# A nanobody against a Croceimicrobium acyl-CoA thioesterase

The starting design was a nanobody that sat across the strands and a neighbouring loop of an acyl-CoA thioesterase from Croceimicrobium. Its CDR1 and CDR2 lay mainly against the strands, CDR3 reached both strands and loop, and framework residues Tyr37 and Trp47 rested on the loop. All structures and binding outcomes here were computed, not measured.

Target sequence: MIVHEIPKIVEAKDLDDLNHVNNVVYLQWVQDVASSHWFSRAGKNTGVIWVVRKHEIEYLAPAHLGDELSLRTWVESMEGLTSLRKVEILRGTEVICCCTSQWIMLDAKSFRPRRISPELAALFIEQS

Starting nanobody: EVQLVESGGGLVQAGGSLRLSCVASGIGASLDFAAWYRQPPGNERDWVATIAEFNEFYADSVKGRFTVSRDNAKNTLYLQMNSLEPEDTATYYCWDYDKDIWGQGTLVTVSS

Computed backbone of the complex, before any changes:
């Protein structure tokens, strides 16, 4: 399991009127860490774009101003046109949000689906 | 079993507007992940816009002028085309990413 992790400190702009992190902001963080992981392994000039087909997100605990969070992600599978990605958002050892996302790989120019090569999948999934 | 039928094409003067529709029918029909493409006369089919559950994407040539939208209750995809230019003249096709099927197309002609 190739795990990517980035830090996040909760800022005032992340909060709703109840002084909790807005639920839409959690989805933004899910996409941020996924993007960070992609560019760290594959680079920027790949000729592909990823489109989310589905997010399944579970809000387990609220987050507050100044919380020091860890955004952790890994790819669970890459088969055909589809990547299944997991994200966990942690405060210390507590998982406060988790997400499973289905991503579809498209050619960046034609916007047609593009098959994920074994070489690309190997950047994100450990070989047996 | 799933069919896509485009409509709303026609002749319009430059600077004008049209709204295209694509109706999906058949068992399991949906347009959750779908696109508009266009084929100018004598040319290849070019991507115009894509709509997914959370995002919309546009070709650079149509950004700010075209808007893709969907009505799930009617299984209908729309393309609102504003500020039309002669270069927008093409047969417009809708395409379903999940089913990998095309409509028959609707012709848009933009006169100067």
């Amino acid at each position: 399991m190739i795990v990517h992790e980035i830090p996040k400190i909760v800022e005032a702009k992340d909060l709703d009127d109840l002084n909790h992190v807005n639920n839409v902001v959690y989805l933004q963080w899910v996409q941020d860490v996924a993007s960070s992981h992609w560019f760290s392994r594959a680079g920027k000039n790949t000729g592909v774009i990823w489109v989310v087909r589905k997010h399944e997100i579970e809000y387990l605990a609220p987050a507050h101003l100044g919380d020091e969070l860890s955004l952790r992600t890994w790819v669970e599978s890459m088969e055909g046109l589809t990547s299944l990605r997991k994200v966990e958002i942690l405060r210390g050892t507590e998982v406060i949000c988790c997400c499973t996302s289905q991503w579809i790989m498209l050619d960046a120019k034609s916007f047609r689906p593009r098959r994920i090569s074994p070489e690309l999948a190997a950047l994100f999934i450990e070989q047996s | 079993e799933v069919q896509l039928v485009e409509s709303g094409g026609g002749l319009v003067q430059a600077g004008g507007s049209l709204r295209l529709s694509c109706v999906a029918s058949g068992i399991g029909a949906s347009l959750d992940f779908a696109a508009w493409y266009r084929q100018p006369p004598g040319n290849e089919r070019d991507w115009v816009a894509t709509i997914a559950e959370f995002n919309e994407f546009y070709a650079d040539s149509v950004k700010g002028r075209f808007t893709v939208s969907r009505d799930n209750a009617k299984n209908t995809l729309y393309l609102q085309m504003n500020s039309l230019e002669p270069e927008d003249t093409a047969t417009y096709y809708c395409w379903d990413y999940d089913k990998d099927i095309w409509g028959q197309g609707t012709l848009v002609t933009v006169s100067s």

Residues are numbered sequentially along each chain, not by an antibody scheme. Every swap was made in the nanobody, on the best design so far, called the working design.

## The CDRs along the strands and loop

Glu53Pro replaced a CDR2 residue that only grazed the target's Arg53. Introducing it was predicted to lower binding sharply. No reliable pose emerged, perhaps because proline restricted the CDR2 backbone.

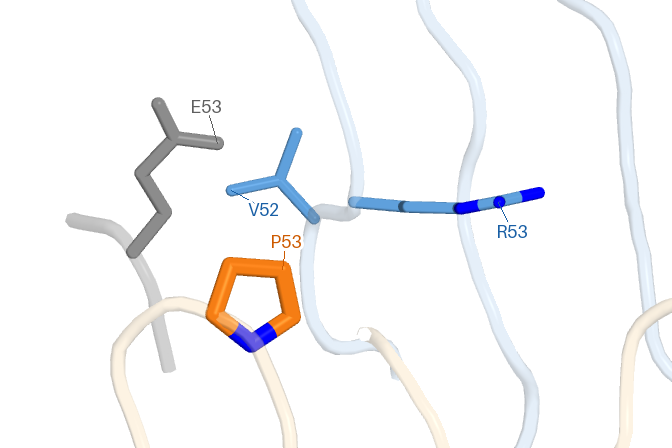
Glu53Pro near the target's Val52 and Arg53, with the old side chain gray, the new one orange and target residues blue. Throughout, dashed lines are the polar contacts of just the one model drawn; some don't hold up in repeat predictions, and the text doesn't count them.

Thr50Phe/Trp95Gln changed a CDR2 threonine lying against the target's Phe111 and a CDR3 tryptophan covering its Arg112 and Pro113. Where these swaps were made, computed affinity plunged. The variant had no convincing placement; crowding at 50 or the missing ring at 95 could have been responsible.

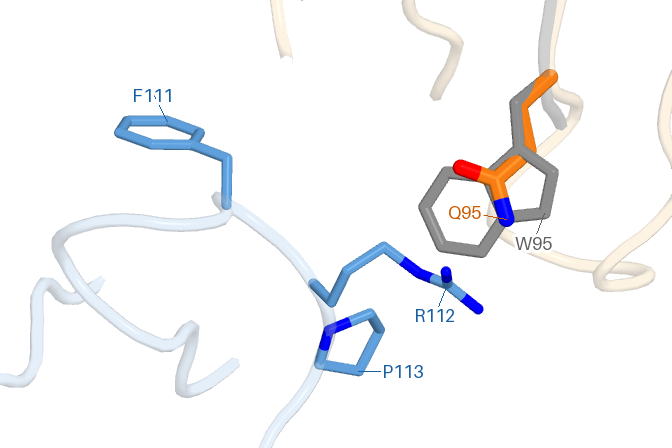
Trp95Gln, laid onto the earlier pose, with the target's Phe111, Arg112 and Pro113.

Tyr97Met removed a CDR3 ring that nestled against the target's Leu106 and Pro113 and hydrogen-bonded to the backbone of its Phe111. This swap was expected to weaken the complex greatly. The model found no dependable pose. Methionine is hydrophobic, but offers neither a flat ring nor a hydroxyl, and probably could not do both jobs.

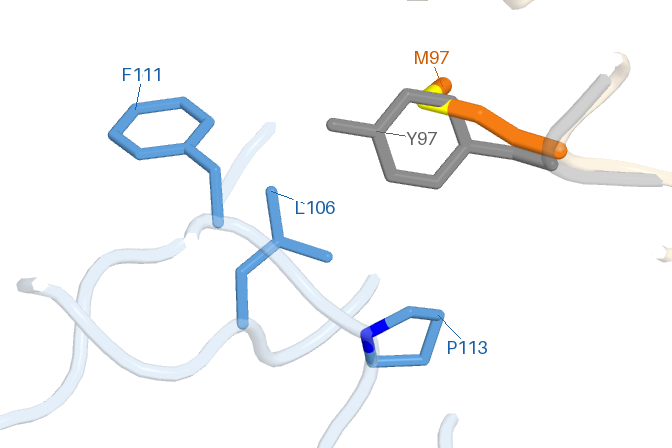
Tyr97Met, laid onto the earlier pose, with the target's Leu106, Phe111 and Pro113.

Phe54Gln altered the CDR2 residue resting on the target's Val52 and His55. Introducing it lowered predicted binding steeply. The pose became uncertain, suggesting that a flexible amide was a poor substitute for an aromatic face.

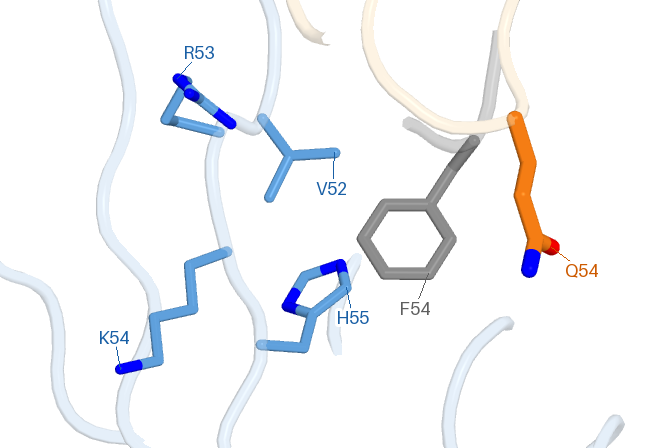
Phe54Gln, laid onto the earlier pose, with the target's Val52 through His55.

Asp32Gln neutralized a CDR1 residue that formed a salt bridge with the target's Arg53. With this swap, modelled affinity fell a long way. No trustworthy pose remained, plausibly because the arginine had lost a negative partner.

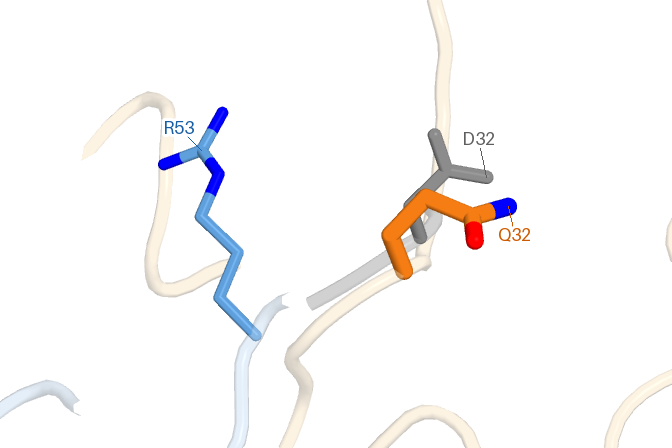
Asp32Gln beside the target's Arg53.

Phe33Tyr/Tyr97Ser added a hydroxyl to the CDR1 ring touching the target's Val51, Arg53 and Ile104, and shrank the tyrosine bridging its Leu106, Phe111 and Pro113. The pair was expected to weaken the complex severely. It could not be placed with confidence. Losing Tyr97 may have been enough, so the effect of Phe33Tyr remained unknown.

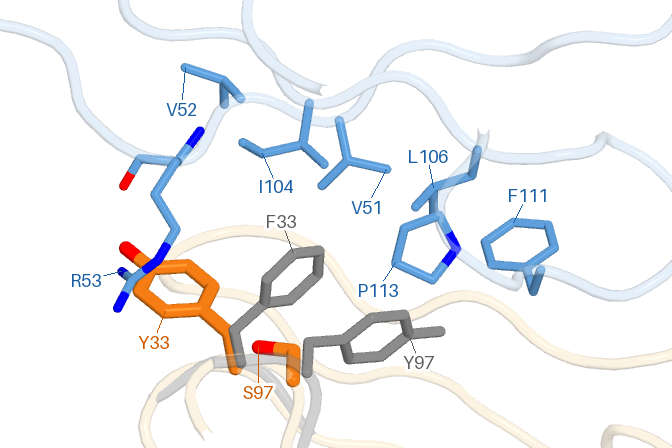
Phe33Tyr/Tyr97Ser, laid onto the earlier pose, with target residues including Val51, Ile104, Leu106 and Phe111.

Phe57Tyr added a hydroxyl to the CDR2 ring lying against the target's Val51 and Phe111. Introducing it raised predicted binding, and the variant became the working design. Tyrosine kept the same partners, so the contacts did not explain the gain; the hydroxyl may simply have suited a partly exposed position.

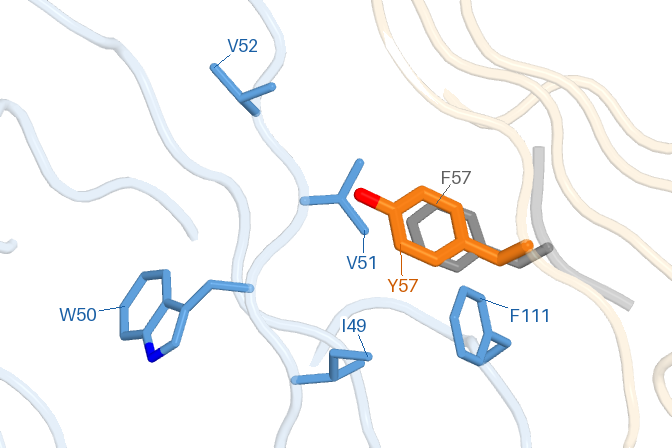
Phe57Tyr with the target's Ile49 through Val52 and Phe111.

## Around the target's Arg53 and Phe111

Asp98Phe replaced a CDR3 residue that also formed a salt bridge with the target's Arg53. Where it was made, computed affinity dropped. The new ring leaned on the target's Arg53 and Ile104, while the nanobody's Phe33 lost touch with that arginine. Added hydrophobic contact apparently did not repay the lost charge pair.

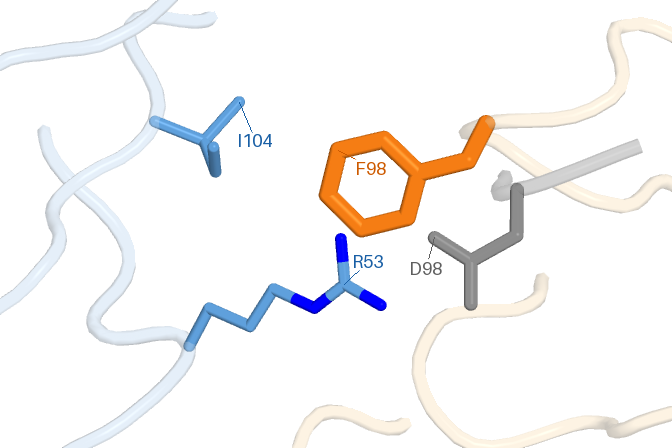
Asp98Phe with the target's Arg53 and Ile104.

Tyr97Arg put a positive charge where tyrosine had met the target's Leu106, Pro113 and Phe111 backbone. It was expected to leave the complex far weaker. No credible pose was found, probably because a flexible, charged side chain fitted poorly on this largely nonpolar patch.

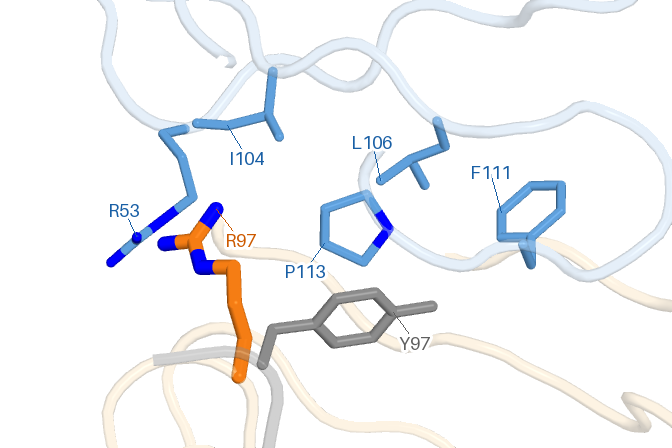
Tyr97Arg, laid onto the earlier pose, with target residues including Leu106, Phe111 and Pro113.

Asn55Leu changed a CDR2 residue that just brushed the target's Val52. Introducing it was predicted to lower binding. Leucine settled against that valine, but the nanobody's Phe54 lost its hold on the target's Val52 and His55. The new contact seemed to have displaced more useful ones.

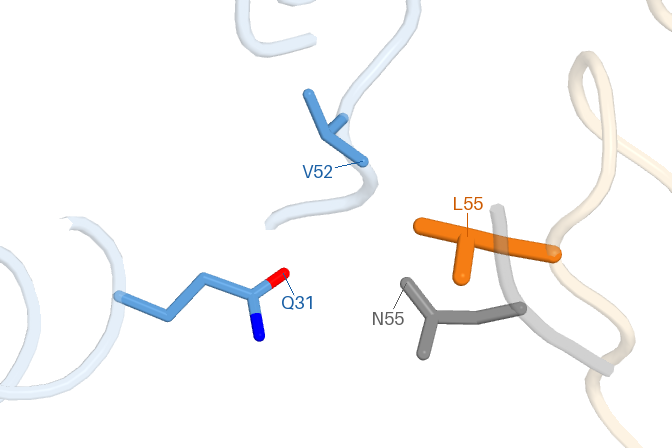
Asn55Leu with the target's Gln31 and Val52.

Phe33Val/Asp100Glu shrank the ring on the target's Val51, Arg53 and Ile104 and lengthened a CDR3 aspartate that, in the working design, scarcely reached its Arg112. With both swaps, modelled affinity declined. Glu100 formed a salt bridge with the target's Arg115, and Phe54 reached its Leu27. However, Val33 no longer touched the target's Val51, and Trp95 left its Arg112. The lost packing may have outweighed the gains, though neither swap was tested alone.

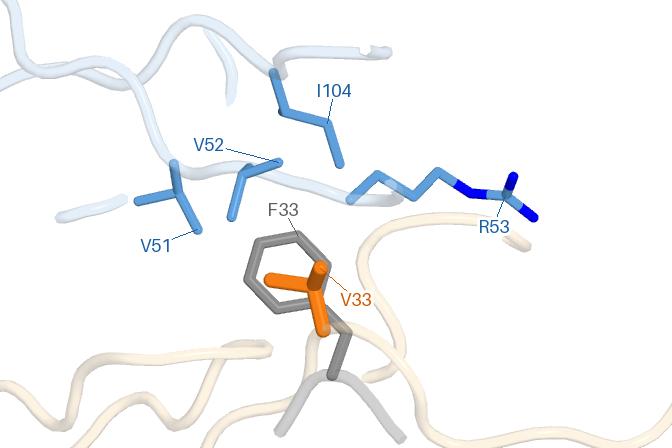
Phe33Val with the target's Val51, Val52, Arg53 and Ile104.

Thr50Met lengthened the small side chain beside the target's Phe111. It was expected to weaken the complex drastically. No well-defined pose resulted, hinting that there was little spare room here.

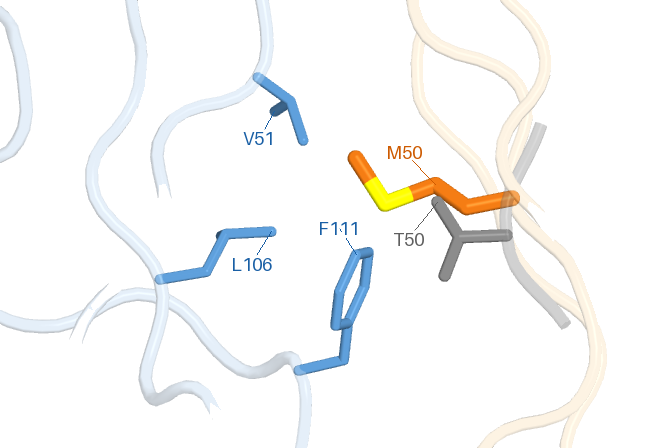
Thr50Met with the target's Val51, Leu106 and Phe111.

## CDR2 and its neighbours at the interface

Phe54Tyr/Asn55Gln changed the ring then lying on the target's Val52, Lys54 and His55, along with the asparagine skimming its Val52. Introducing the pair raised predicted binding, and it joined Phe57Tyr in the working design. Tyr54 kept the packing and added a hydrogen bond to the backbone of the target's His55, while Gln55 made no lasting contact. That bond was the likeliest source of the gain, although the swaps were not separated.

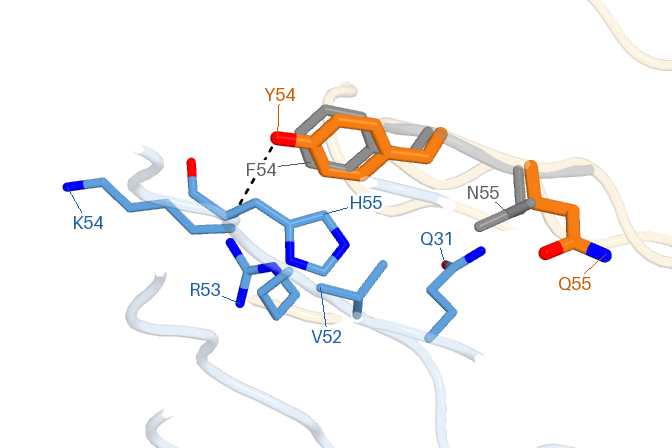
Phe54Tyr/Asn55Gln with the target's Gln31 and Val52 through His55.

Glu53Pro was tried in this new background, where the glutamate still made only glancing contact with the target's Arg53. With the swap, computed affinity fell. This time a pose held, with proline against the arginine. Backbone restriction, or the loss of a negative charge near that arginine, could account for both proline results.

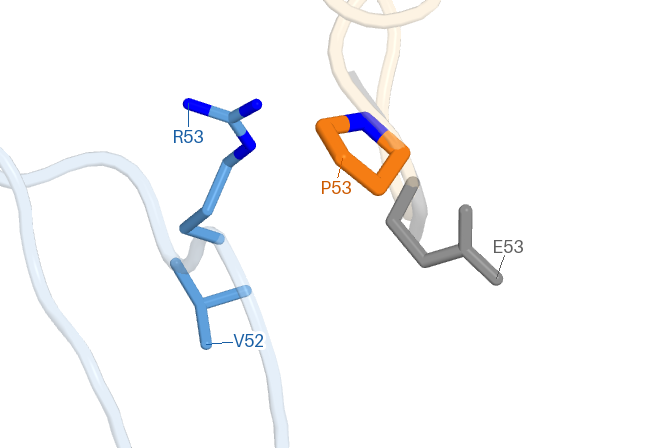
Glu53Pro with the target's Val52 and Arg53.

Phe33Ile/Tyr54Val replaced two rings with branched side chains: one had covered the target's Val51, Arg53 and Ile104, the other its Val52, Lys54 and His55. The pair was expected to weaken the complex. Ile33 missed the target's Val51, and Val54 had no stable partner. Tyr97 gained the target's Ile104 but lost its backbone hydrogen bond, and Trp102 met the target's Arg112. The smaller side chains probably could not span the strands as the rings had.

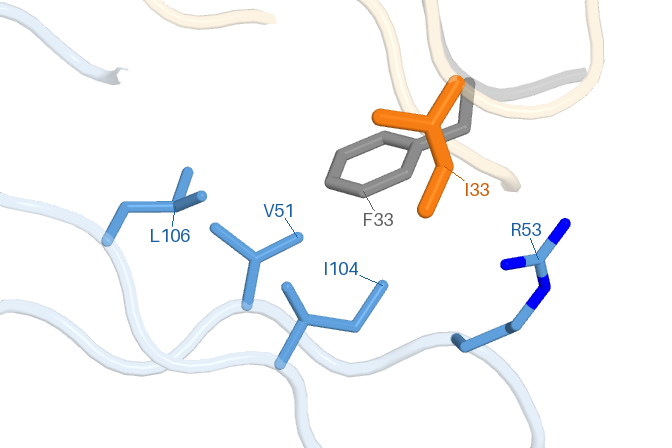
Phe33Ile with the target's Val51, Arg53, Ile104 and Leu106.

Tyr97Met was also revisited, again removing the tyrosine's contacts with the target's Leu106, Pro113 and Phe111 backbone. Introducing it lowered predicted binding sharply. Once more there was no reliable pose, so the CDR2 changes apparently could not compensate.

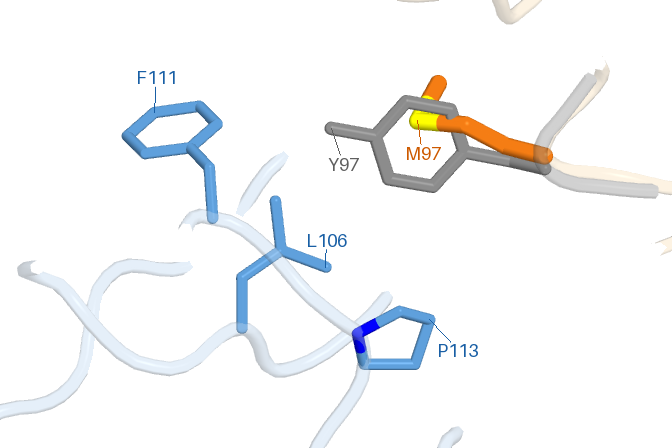
Tyr97Met, laid onto the earlier pose, with the target's Leu106, Phe111 and Pro113.

Thr50Met was likewise repeated, replacing the threonine against the target's Phe111. Where it was made, modelled affinity decreased. Methionine now found a place against the target's Leu106 and Phe111, but Tyr97 gained contact with the target's Ile104 and lost its hydrogen bond to the Phe111 backbone. The longer side chain seemed to fit only by nudging that tyrosine aside.

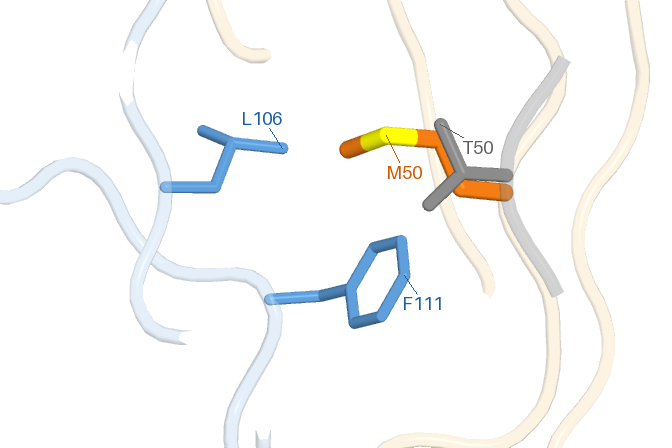
Thr50Met with the target's Leu106 and Phe111.

## The whole interface

The best design carried Phe54Tyr/Asn55Gln/Phe57Tyr. It was predicted to bind far better than the start, with moderate confidence in the modelled interface.

Final nanobody: EVQLVESGGGLVQAGGSLRLSCVASGIGASLDFAAWYRQPPGNERDWVATIAEYQEYYADSVKGRFTVSRDNAKNTLYLQMNSLEPEDTATYYCWDYDKDIWGQGTLVTVSS

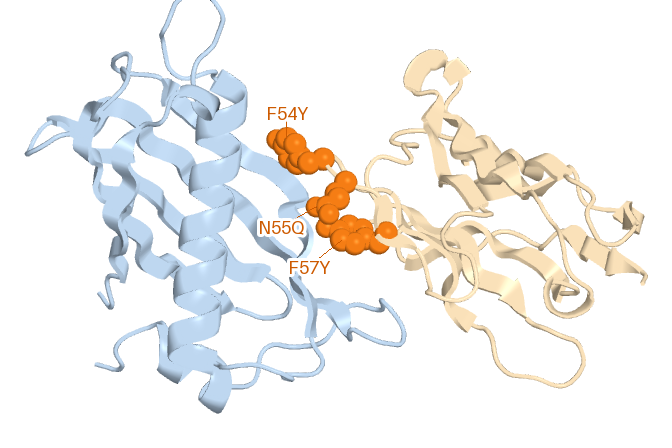
The final complex, with the target pale blue, the nanobody pale orange and the changed side chains as orange spheres.

On the target's strands, the predictions favored aromatic side chains: Phe33 over its Val51, Arg53 and Ile104; Tyr54 along its Val52, Lys54 and His55, with a backbone hydrogen bond; and Tyr57 across its Ile49, Val51 and loop residue Phe111.

At the target's loop, they favored Tyr97, which combined packing with a backbone hydrogen bond, and a small threonine at nanobody position 50. Trp95, Tyr37 and Trp47 also held this loop, though the first was never changed alone and the other two were untested.

The target's arginines were best met by acidic residues, with Asp98 pairing with its Arg53 and Asp100 with its Arg112. Asp32 also appeared worth keeping, although its salt bridge was absent from the final model.

The predictions disfavored removing interface rings, neutralizing Asp32 or Asp98, and placing bulk at nanobody position 50, proline at 53 or leucine at 55. Above all, they favored modest changes that preserved existing packing over new contacts made at a neighbour's expense.